Side-chain swaps in a minibinder against an ArsR family regulator

The target is an ArsR family transcriptional regulator from Hyphomicrobiales, possibly a single domain of it.

Target sequence: MSFASRLEEEARLVILRVLAEQPDLRVNSSMLRDELDALWGINRTRDWLHVQLGWLAEMGAITVQDVATVKIATLTARGLDHVERRIVLPGVKRPSPPEA

Starting binder, 93 residues: DKTTIEKMEVDEKNNILSVFFRSEKYGGKLQVASATFDTADDAKQLAHMGKKGPEPVATFLREILRDGDELSPDEREKLSVIREVFRNYVRSQ

Computed backbone of the complex, before any changes:
Amino acid sequence: MSFASRLEEEARLVILRVLAEQPDLRVNSSMLRDELDALWGINRTRDWLHVQLGWLAEMGAITVQDVATVKIATLTARGLDHVERRIVLPGVKRPSPPEA
Amino acid sequence: DKTTIEKMEVDEKNNILSVFFRSEKYGGKLQVASATFDTADDAKQLAHMGKKGPEPVATFLREILRDGDELSPDEREKLSVIREVFRNYVRSQ
């Protein structure tokens, strides 16, 4: 697995986690990009992030609304199930197990 | 082992990240750890992650090394050295 592919899997998990922490399970793409950079040092372009959001939407993990030049992502039940380790989404890093 | 990272440089022509560091293990003398990536952008990305937060980088590299990526033995060794530099730097903060 390449560095770039591993970075994509990491970013996808971080996106789902950030969404799961929101009261309404939704965040705009500019804020997601800022969180990826601020918390994880993942400094990719906005277009790169929009590709990741599209990928997650195709897997049914989020829904995406286009608003002007940004996208608004909302976590689905399927995406939340991955975050909570009830299912495995291929191409997204698995969250760490809960501590016993 | 007290470690500081002095700078990081990317050779964009050859896709090489070089991490310049000093540690007590080497008597405080300037050392370099280098690794080659598939693209210059990947090398730059790791350098930026390291400037932003060295702890996530140490974890990230550990997972690449652990998960049996198709790294050659030489690539694996060089990444392992870079991971150790970041890990020791984090522990020195």

The target's site centers on three hydrophobic helix residues, Phe3, Leu7 and Trp40. Around them lie charged Arg6, Glu10 and Asp37, a loop from Gly41 to Arg44, the amino terminus, and a tail running from Lys93 to Ala100.

All structures here are computed, and every verdict on binding is a prediction drawn from them, not a measurement. Each variant is made from, and compared with, the best design so far, called the current lead.

Problem: Is Gln45Tyr something I'd regret ordering, binding-wise?

Solution: Probably; predicted binding gets worse. Gln45, in the binder's first helix, rests against target Phe3, Leu7, Ile42, Asn43 and Arg44 and hydrogen-bonds to the backbone of target Gly41 and Asn43. The variant has no reliably modeled pose, but a bulky ring plausibly cannot stand in for a slender amide.

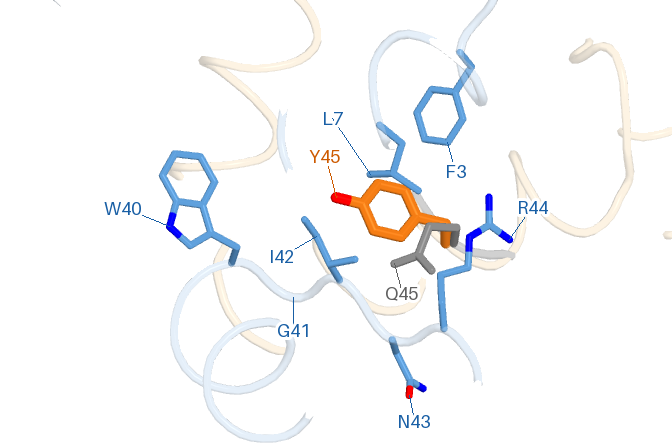
Gln45Tyr is overlaid on the earlier pose, with the old side chain gray, the new one orange, and target residues including Phe3, Gly41 and Asn43 blue. These views use one predicted model apiece and draw its polar contacts as dashes; the text goes by what most predictions agree on, which may be fewer bonds.

Problem: My colleague thinks Gly53Ala binds more poorly than the current lead. Is that true?

Solution: No, it is predicted to bind far more strongly, and it becomes the current lead. Gly53, in a binder loop, makes no consistent target contact, whereas alanine reaches target Trp40. Binder Gln45 also gains a hydrogen bond to target Asn43. The added methyl probably covers part of the indole ring and may steady the loop.

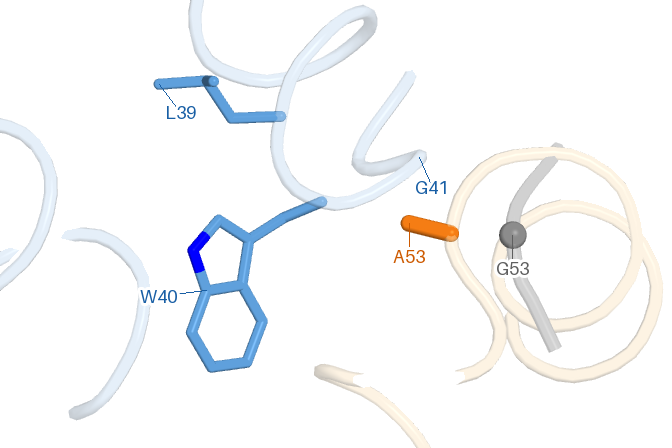
Gly53Ala is shown beside target Leu39, Trp40 and Gly41.

Problem: Would Gln45Phe make the binder better?

Solution: Probably not; predicted binding is far worse. Binder Gln45 hydrogen-bonds to target Asn43 and the Gly41 backbone, which a phenylalanine side chain cannot do. That is a likely cause, though the variant's placement is too uncertain to confirm it.

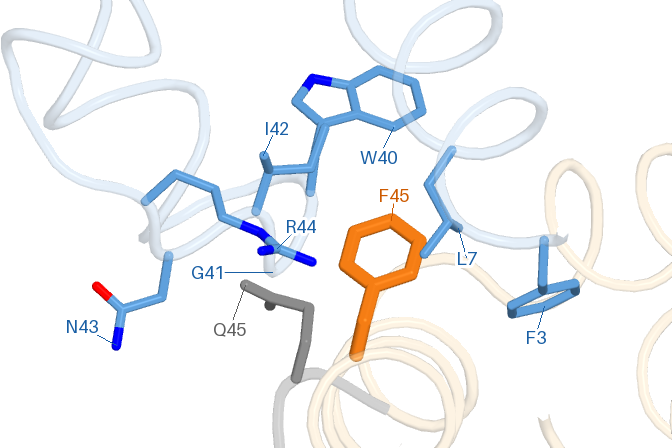
Gln45Phe is shown with target Phe3, Leu7 and Trp40 through Arg44.

Problem: Would you keep the Glu63Asp+Glu70Gly variant or drop it?

Solution: Keep it; predicted binding improves, and both swaps carry forward. In the binder's second helix, Asp63 retains the salt bridge to target Lys93 and now also nestles against it, though it remains near the like charge of target Glu10. Binder loop position 70 only grazes target Met1 before and after, while neighboring Asp69 gains a salt bridge to target Arg6. Either swap could be responsible.

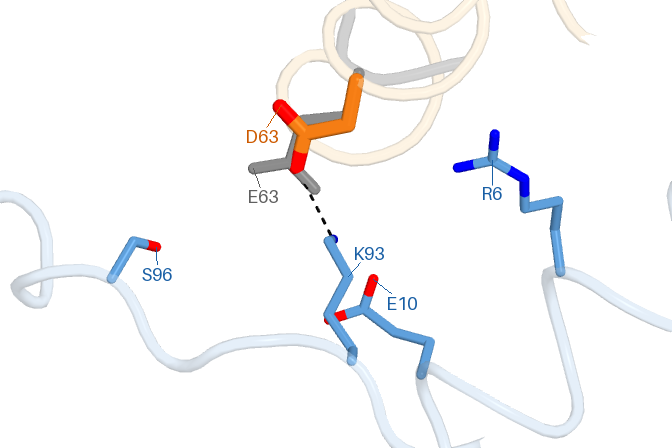
Glu63Asp is shown with target Arg6, Glu10, Lys93 and Ser96.

Problem: What is your call on Glu55Asp+Asp67Leu: keep, cut, or indifferent?

Solution: Cut; predicted binding worsens sharply, with no dependable pose. Both positions are in the binder's second helix. Glu55 has no regular partner, but Asp67 forms a salt bridge with target Arg6 that leucine cannot make. That loss is the likelier cause, although the swaps are not separated.

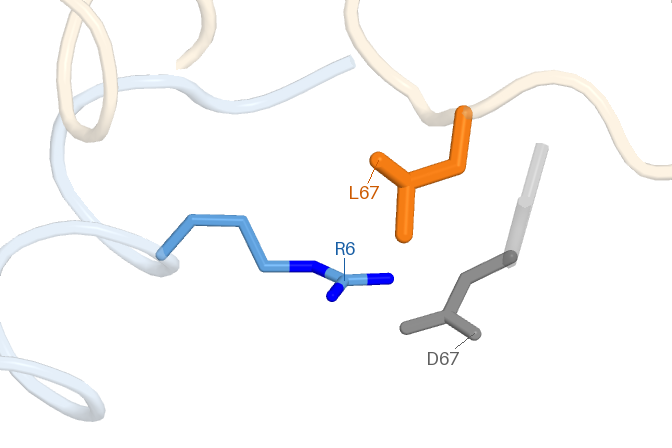
Asp67Leu is overlaid on the earlier pose beside target Arg6.

Problem: Is Leu46Phe harmful or helpful?

Solution: Neither, apparently; predicted binding is about the same, so the current lead keeps Leu46. Both side chains lean on target Phe3 from the binder's first helix, suggesting that either hydrophobic shape serves.

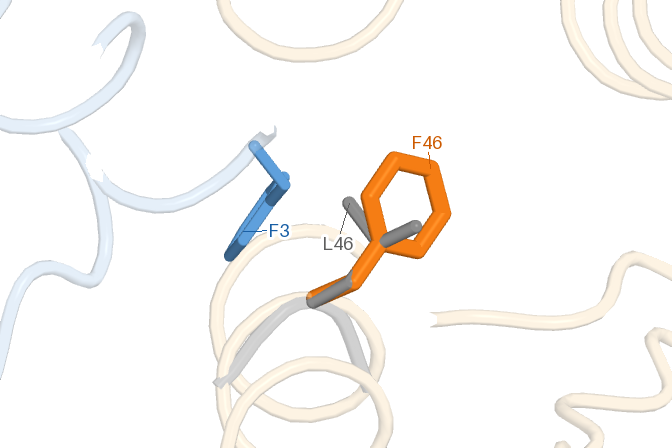
Leu46Phe is shown next to target Phe3.

Problem: Would I regret ordering Lys52His+Phe60Pro?

Solution: Probably; modeled binding is much weaker and the pose is uncertain. Lys52, in the binder's first helix, forms a salt bridge with target Asp37 and touches Gly41. Phe60, in the second, contacts target Phe3, Arg6, Leu7, Glu10 and Trp40. Proline removes that central ring and tends to break helices, making it the stronger suspect, though this pair cannot assign blame.

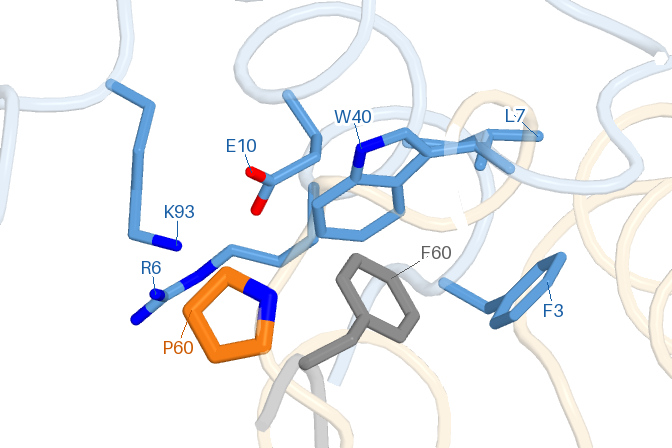
Phe60Pro is overlaid on the earlier pose among target Phe3, Arg6, Leu7, Glu10 and Trp40.

Problem: Is my colleague justified in expecting Leu46Tyr+Met49Glu to bind more poorly than the current lead?

Solution: Yes, predicted binding is far poorer. In the binder's first helix, Leu46 meets target Phe3, and Met49 lies against target Leu7, Trp40 and Gly41. The variant cannot be placed with confidence. Burying a carboxylate on this largely nonpolar surface is probably costly, and the tyrosine hydroxyl may add to the cost.

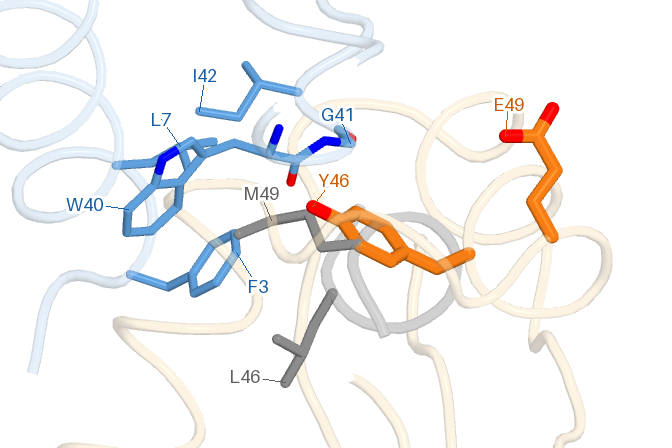
Leu46Tyr+Met49Glu is overlaid on the earlier pose near target Phe3, Leu7, Trp40 and Gly41.

Problem: Would Gln45Ile+Lys52Arg improve the binder?

Solution: Probably not; it looks far worse in the prediction, with no trustworthy pose. Arginine preserves the charge with which binder Lys52 meets target Asp37, whereas isoleucine cannot make the hydrogen bonds from binder Gln45 to target Gly41 and Asn43. Suspicion therefore falls on position 45, without proof.

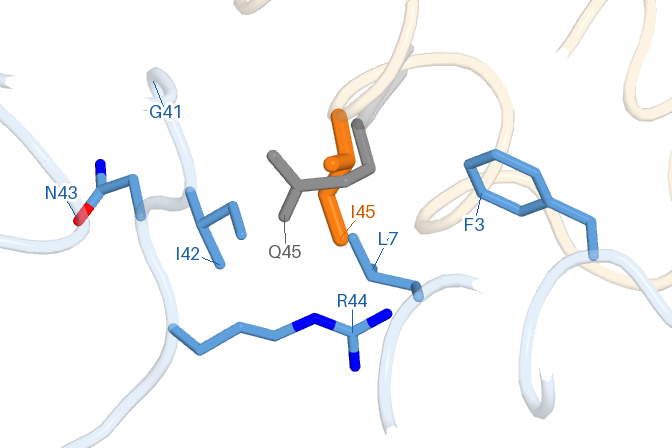
Gln45Ile is shown with target Phe3, Leu7 and Gly41 through Arg44.

Problem: Would you keep or drop Gln45Tyr, now made on the current lead?

Solution: Drop it; predicted binding suffers badly, and the pose is again unresolved. The swaps adopted since the earlier attempt do not rescue tyrosine, presumably because the target's Gly41 and Asn43 still suit glutamine's amide.

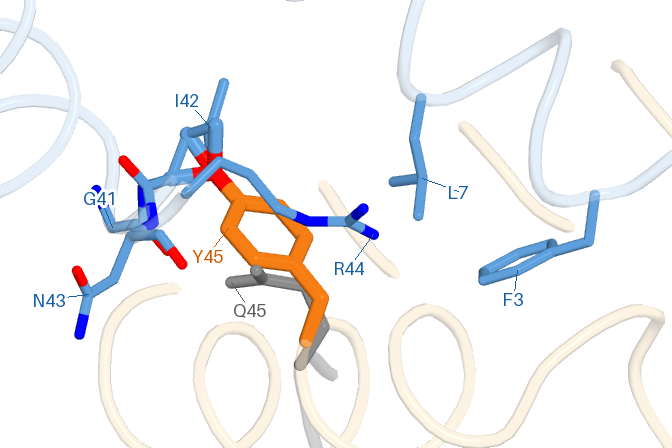
Gln45Tyr is shown beside target Phe3, Leu7, Gly41 and Asn43.

Problem: How would you call Phe37Arg: keep, cut, or indifferent?

Solution: Cut; computed binding falls steeply. Phe37 reaches from a binder loop to target Phe3, and the arginine variant yields no reliable complex. A flexible, charged side chain is probably a poor replacement for a snug contact between two rings.

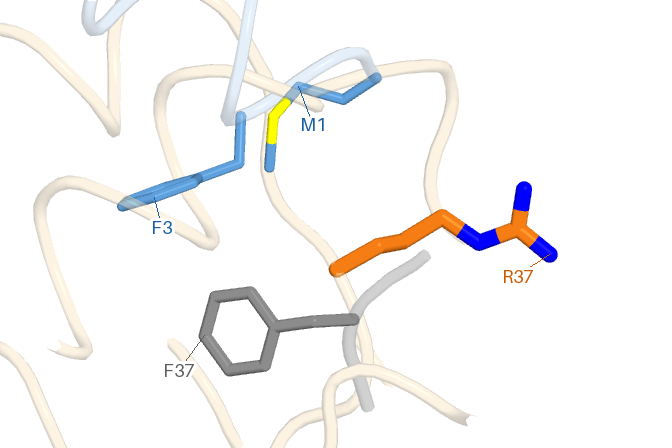
Phe37Arg is overlaid on the earlier pose near target Met1 and Phe3.

Problem: Is Phe60Gly harmful or helpful?

Solution: Very harmful, according to the prediction, which leaves the pose in doubt. Glycine has no side chain to span target Phe3, Arg6, Leu7, Glu10 and Trp40 as binder Phe60 does, and it may also loosen the helix. This single swap shows that position 60 matters on its own.

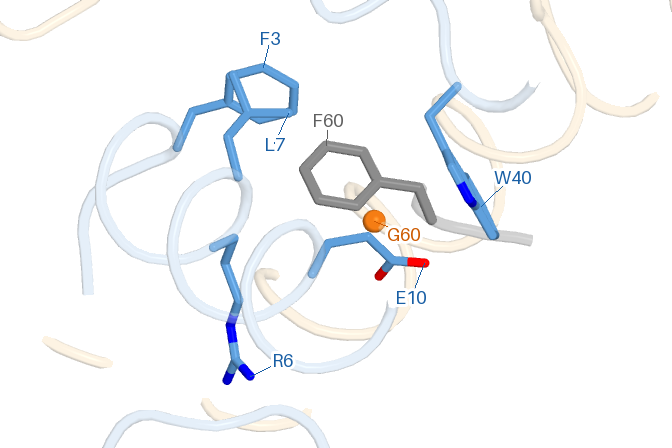
Phe60Gly is shown with target Phe3, Arg6, Leu7, Glu10 and Trp40.

Problem: Is Ile64Trp an order I'd regret?

Solution: No, it improves predicted binding and joins the current lead. Ile64, in the binder's second helix, touches only target Arg6. Tryptophan keeps that contact, reaches target Phe3 and hydrogen-bonds to the target's Met1 backbone, so its broad ring and indole NH both seem useful. Elsewhere, binder Asp63 is no longer close to the like charge of target Glu10, and binder Asp69 loses its salt bridge to target Arg6.

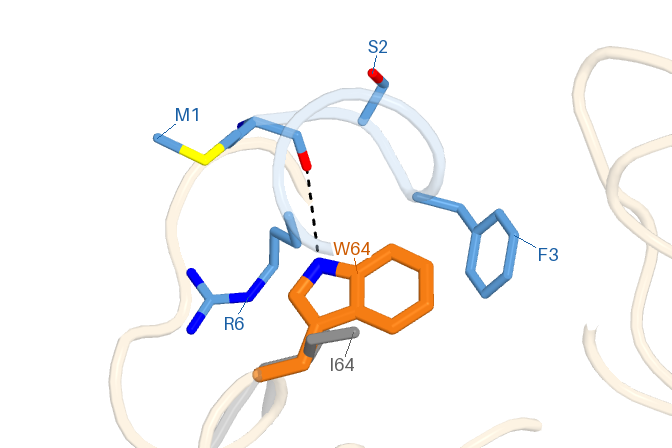
Ile64Trp is shown with target Met1, Ser2, Phe3 and Arg6.

Problem: My colleague thinks Lys52His alone binds more poorly than the current lead. Do you agree?

Solution: No, predicted binding is comparable, and Lys52 stays. The binder's lysine touches target Gly41 and forms a salt bridge with target Asp37, while histidine makes no lasting contact. That bridge appears dispensable, which points further toward proline as the trouble in Lys52His+Phe60Pro.

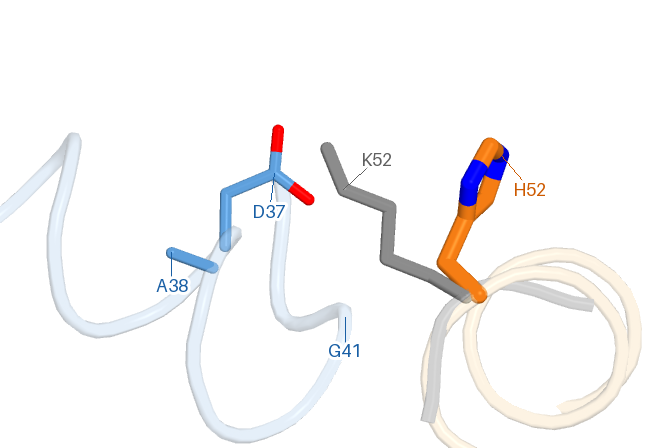
Lys52His is shown near target Asp37, Ala38 and Gly41.

Problem: Would Gln45Lys+Met49Glu make the binder better?

Solution: Probably not; expected binding is far worse, and no convincing pose emerges. Binder Gln45 hydrogen-bonds to the target loop, Met49 covers target Trp40, and both touch target Leu7. Charges likely fit poorly in these sheltered places, although neither swap is tested alone.

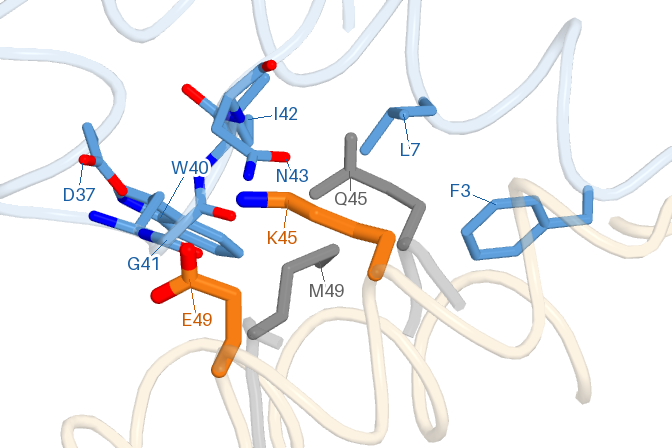
Gln45Lys+Met49Glu is overlaid on the earlier pose near target Phe3, Leu7, Trp40, Gly41 and Asn43.

Problem: Would you keep the Phe37Trp+Asp41Glu variant or drop it?

Solution: Drop it; predicted binding suffers greatly. Binder Phe37 sits against target Phe3, while Asp41, in the binder's first helix, only brushes target Arg44. Both swaps preserve chemical character and add size. Tryptophan may be too large, but without a reliable pose the contacts do not settle the cause.

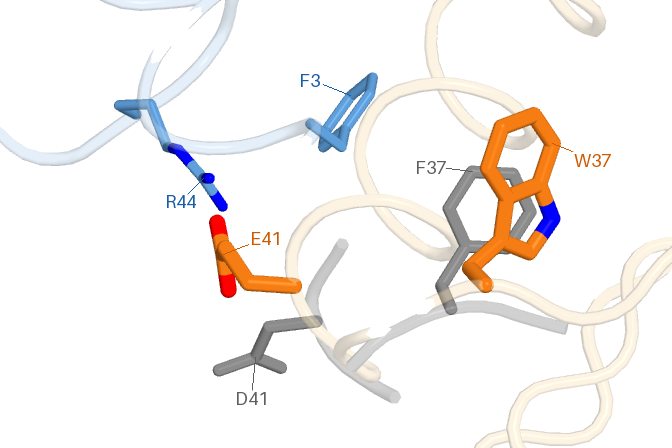
Phe37Trp+Asp41Glu is overlaid on the earlier pose beside target Phe3 and Arg44.

Problem: What is your call on Glu55Arg+Pro56Asn: keep, cut, or indifferent?

Solution: Keep; predicted binding improves, making this the current lead. In the binder's second helix, Arg55 hydrogen-bonds to the backbone of target Glu99, where Glu55 had no stable contact. Asn56 retains proline's contact with target Trp40 and adds a hydrogen bond to the target's Leu39 backbone. Binder Ala58 now touches target Glu99, and binder Thr59 and Arg62 hydrogen-bond to the backbone of target Glu99 and Pro97, respectively. The charge reversal may draw in the target's acidic tail, but the credit belongs to the pair.

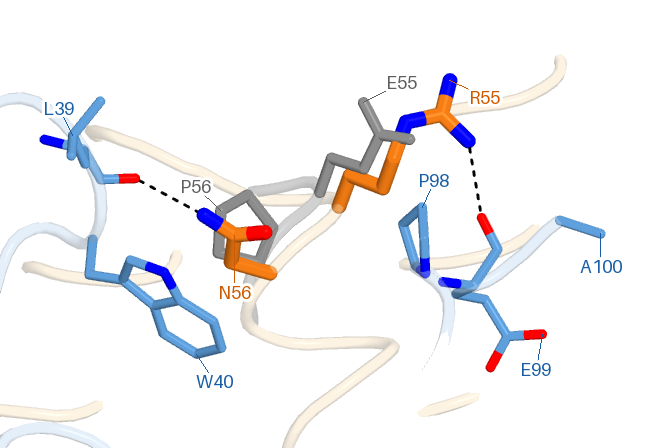
Glu55Arg+Pro56Asn is shown with target Leu39, Trp40, Pro98, Glu99 and Ala100.

The best design overall carries Gly53Ala+Glu55Arg+Pro56Asn+Glu63Asp+Ile64Trp+Glu70Gly. Its interface is modeled with confidence, and it is predicted to bind far better than the start.

Final sequence: DKTTIEKMEVDEKNNILSVFFRSEKYGGKLQVASATFDTADDAKQLAHMGKKAPRNVATFLRDWLRDGDGLSPDEREKLSVIREVFRNYVRSQ

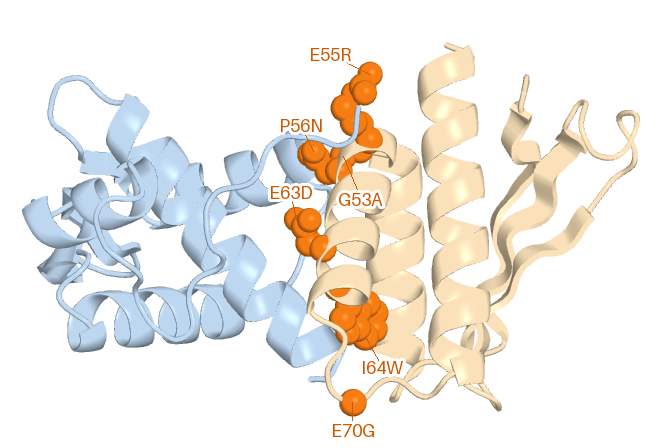
The whole final complex is shown with the target pale blue, the binder pale orange, and side chains that differ from the start as orange spheres.

The predictions favor a binder that covers the target's Phe3, Leu7 and Trp40 with well-fitted hydrophobic side chains. On the binder, that means phenylalanine at 37 and 60, leucine or phenylalanine at 46, methionine at 49, alanine over glycine at 53, and tryptophan over isoleucine at 64.

Around this core, they favor glutamine at binder position 45, hydrogen-bonded to target Gly41 and Asn43. On the less direct evidence of paired swaps, they also favor aspartates at binder 63 and 67 facing target Lys93 and Arg6, and binder Arg55 with Asn56 bonding to the target's backbone. In the final model, Arg83 and Arg87 of the binder's third helix form salt bridges with target Glu99, though no swap tests them. Binder position 52 accepts lysine or histidine.

The predictions argue against replacing binder Gln45, removing the ring at 60, or putting arginine at 37. Glutamate at 49, leucine at 67 and tryptophan at 37 are also best avoided, with the caveat that each appears only alongside another swap.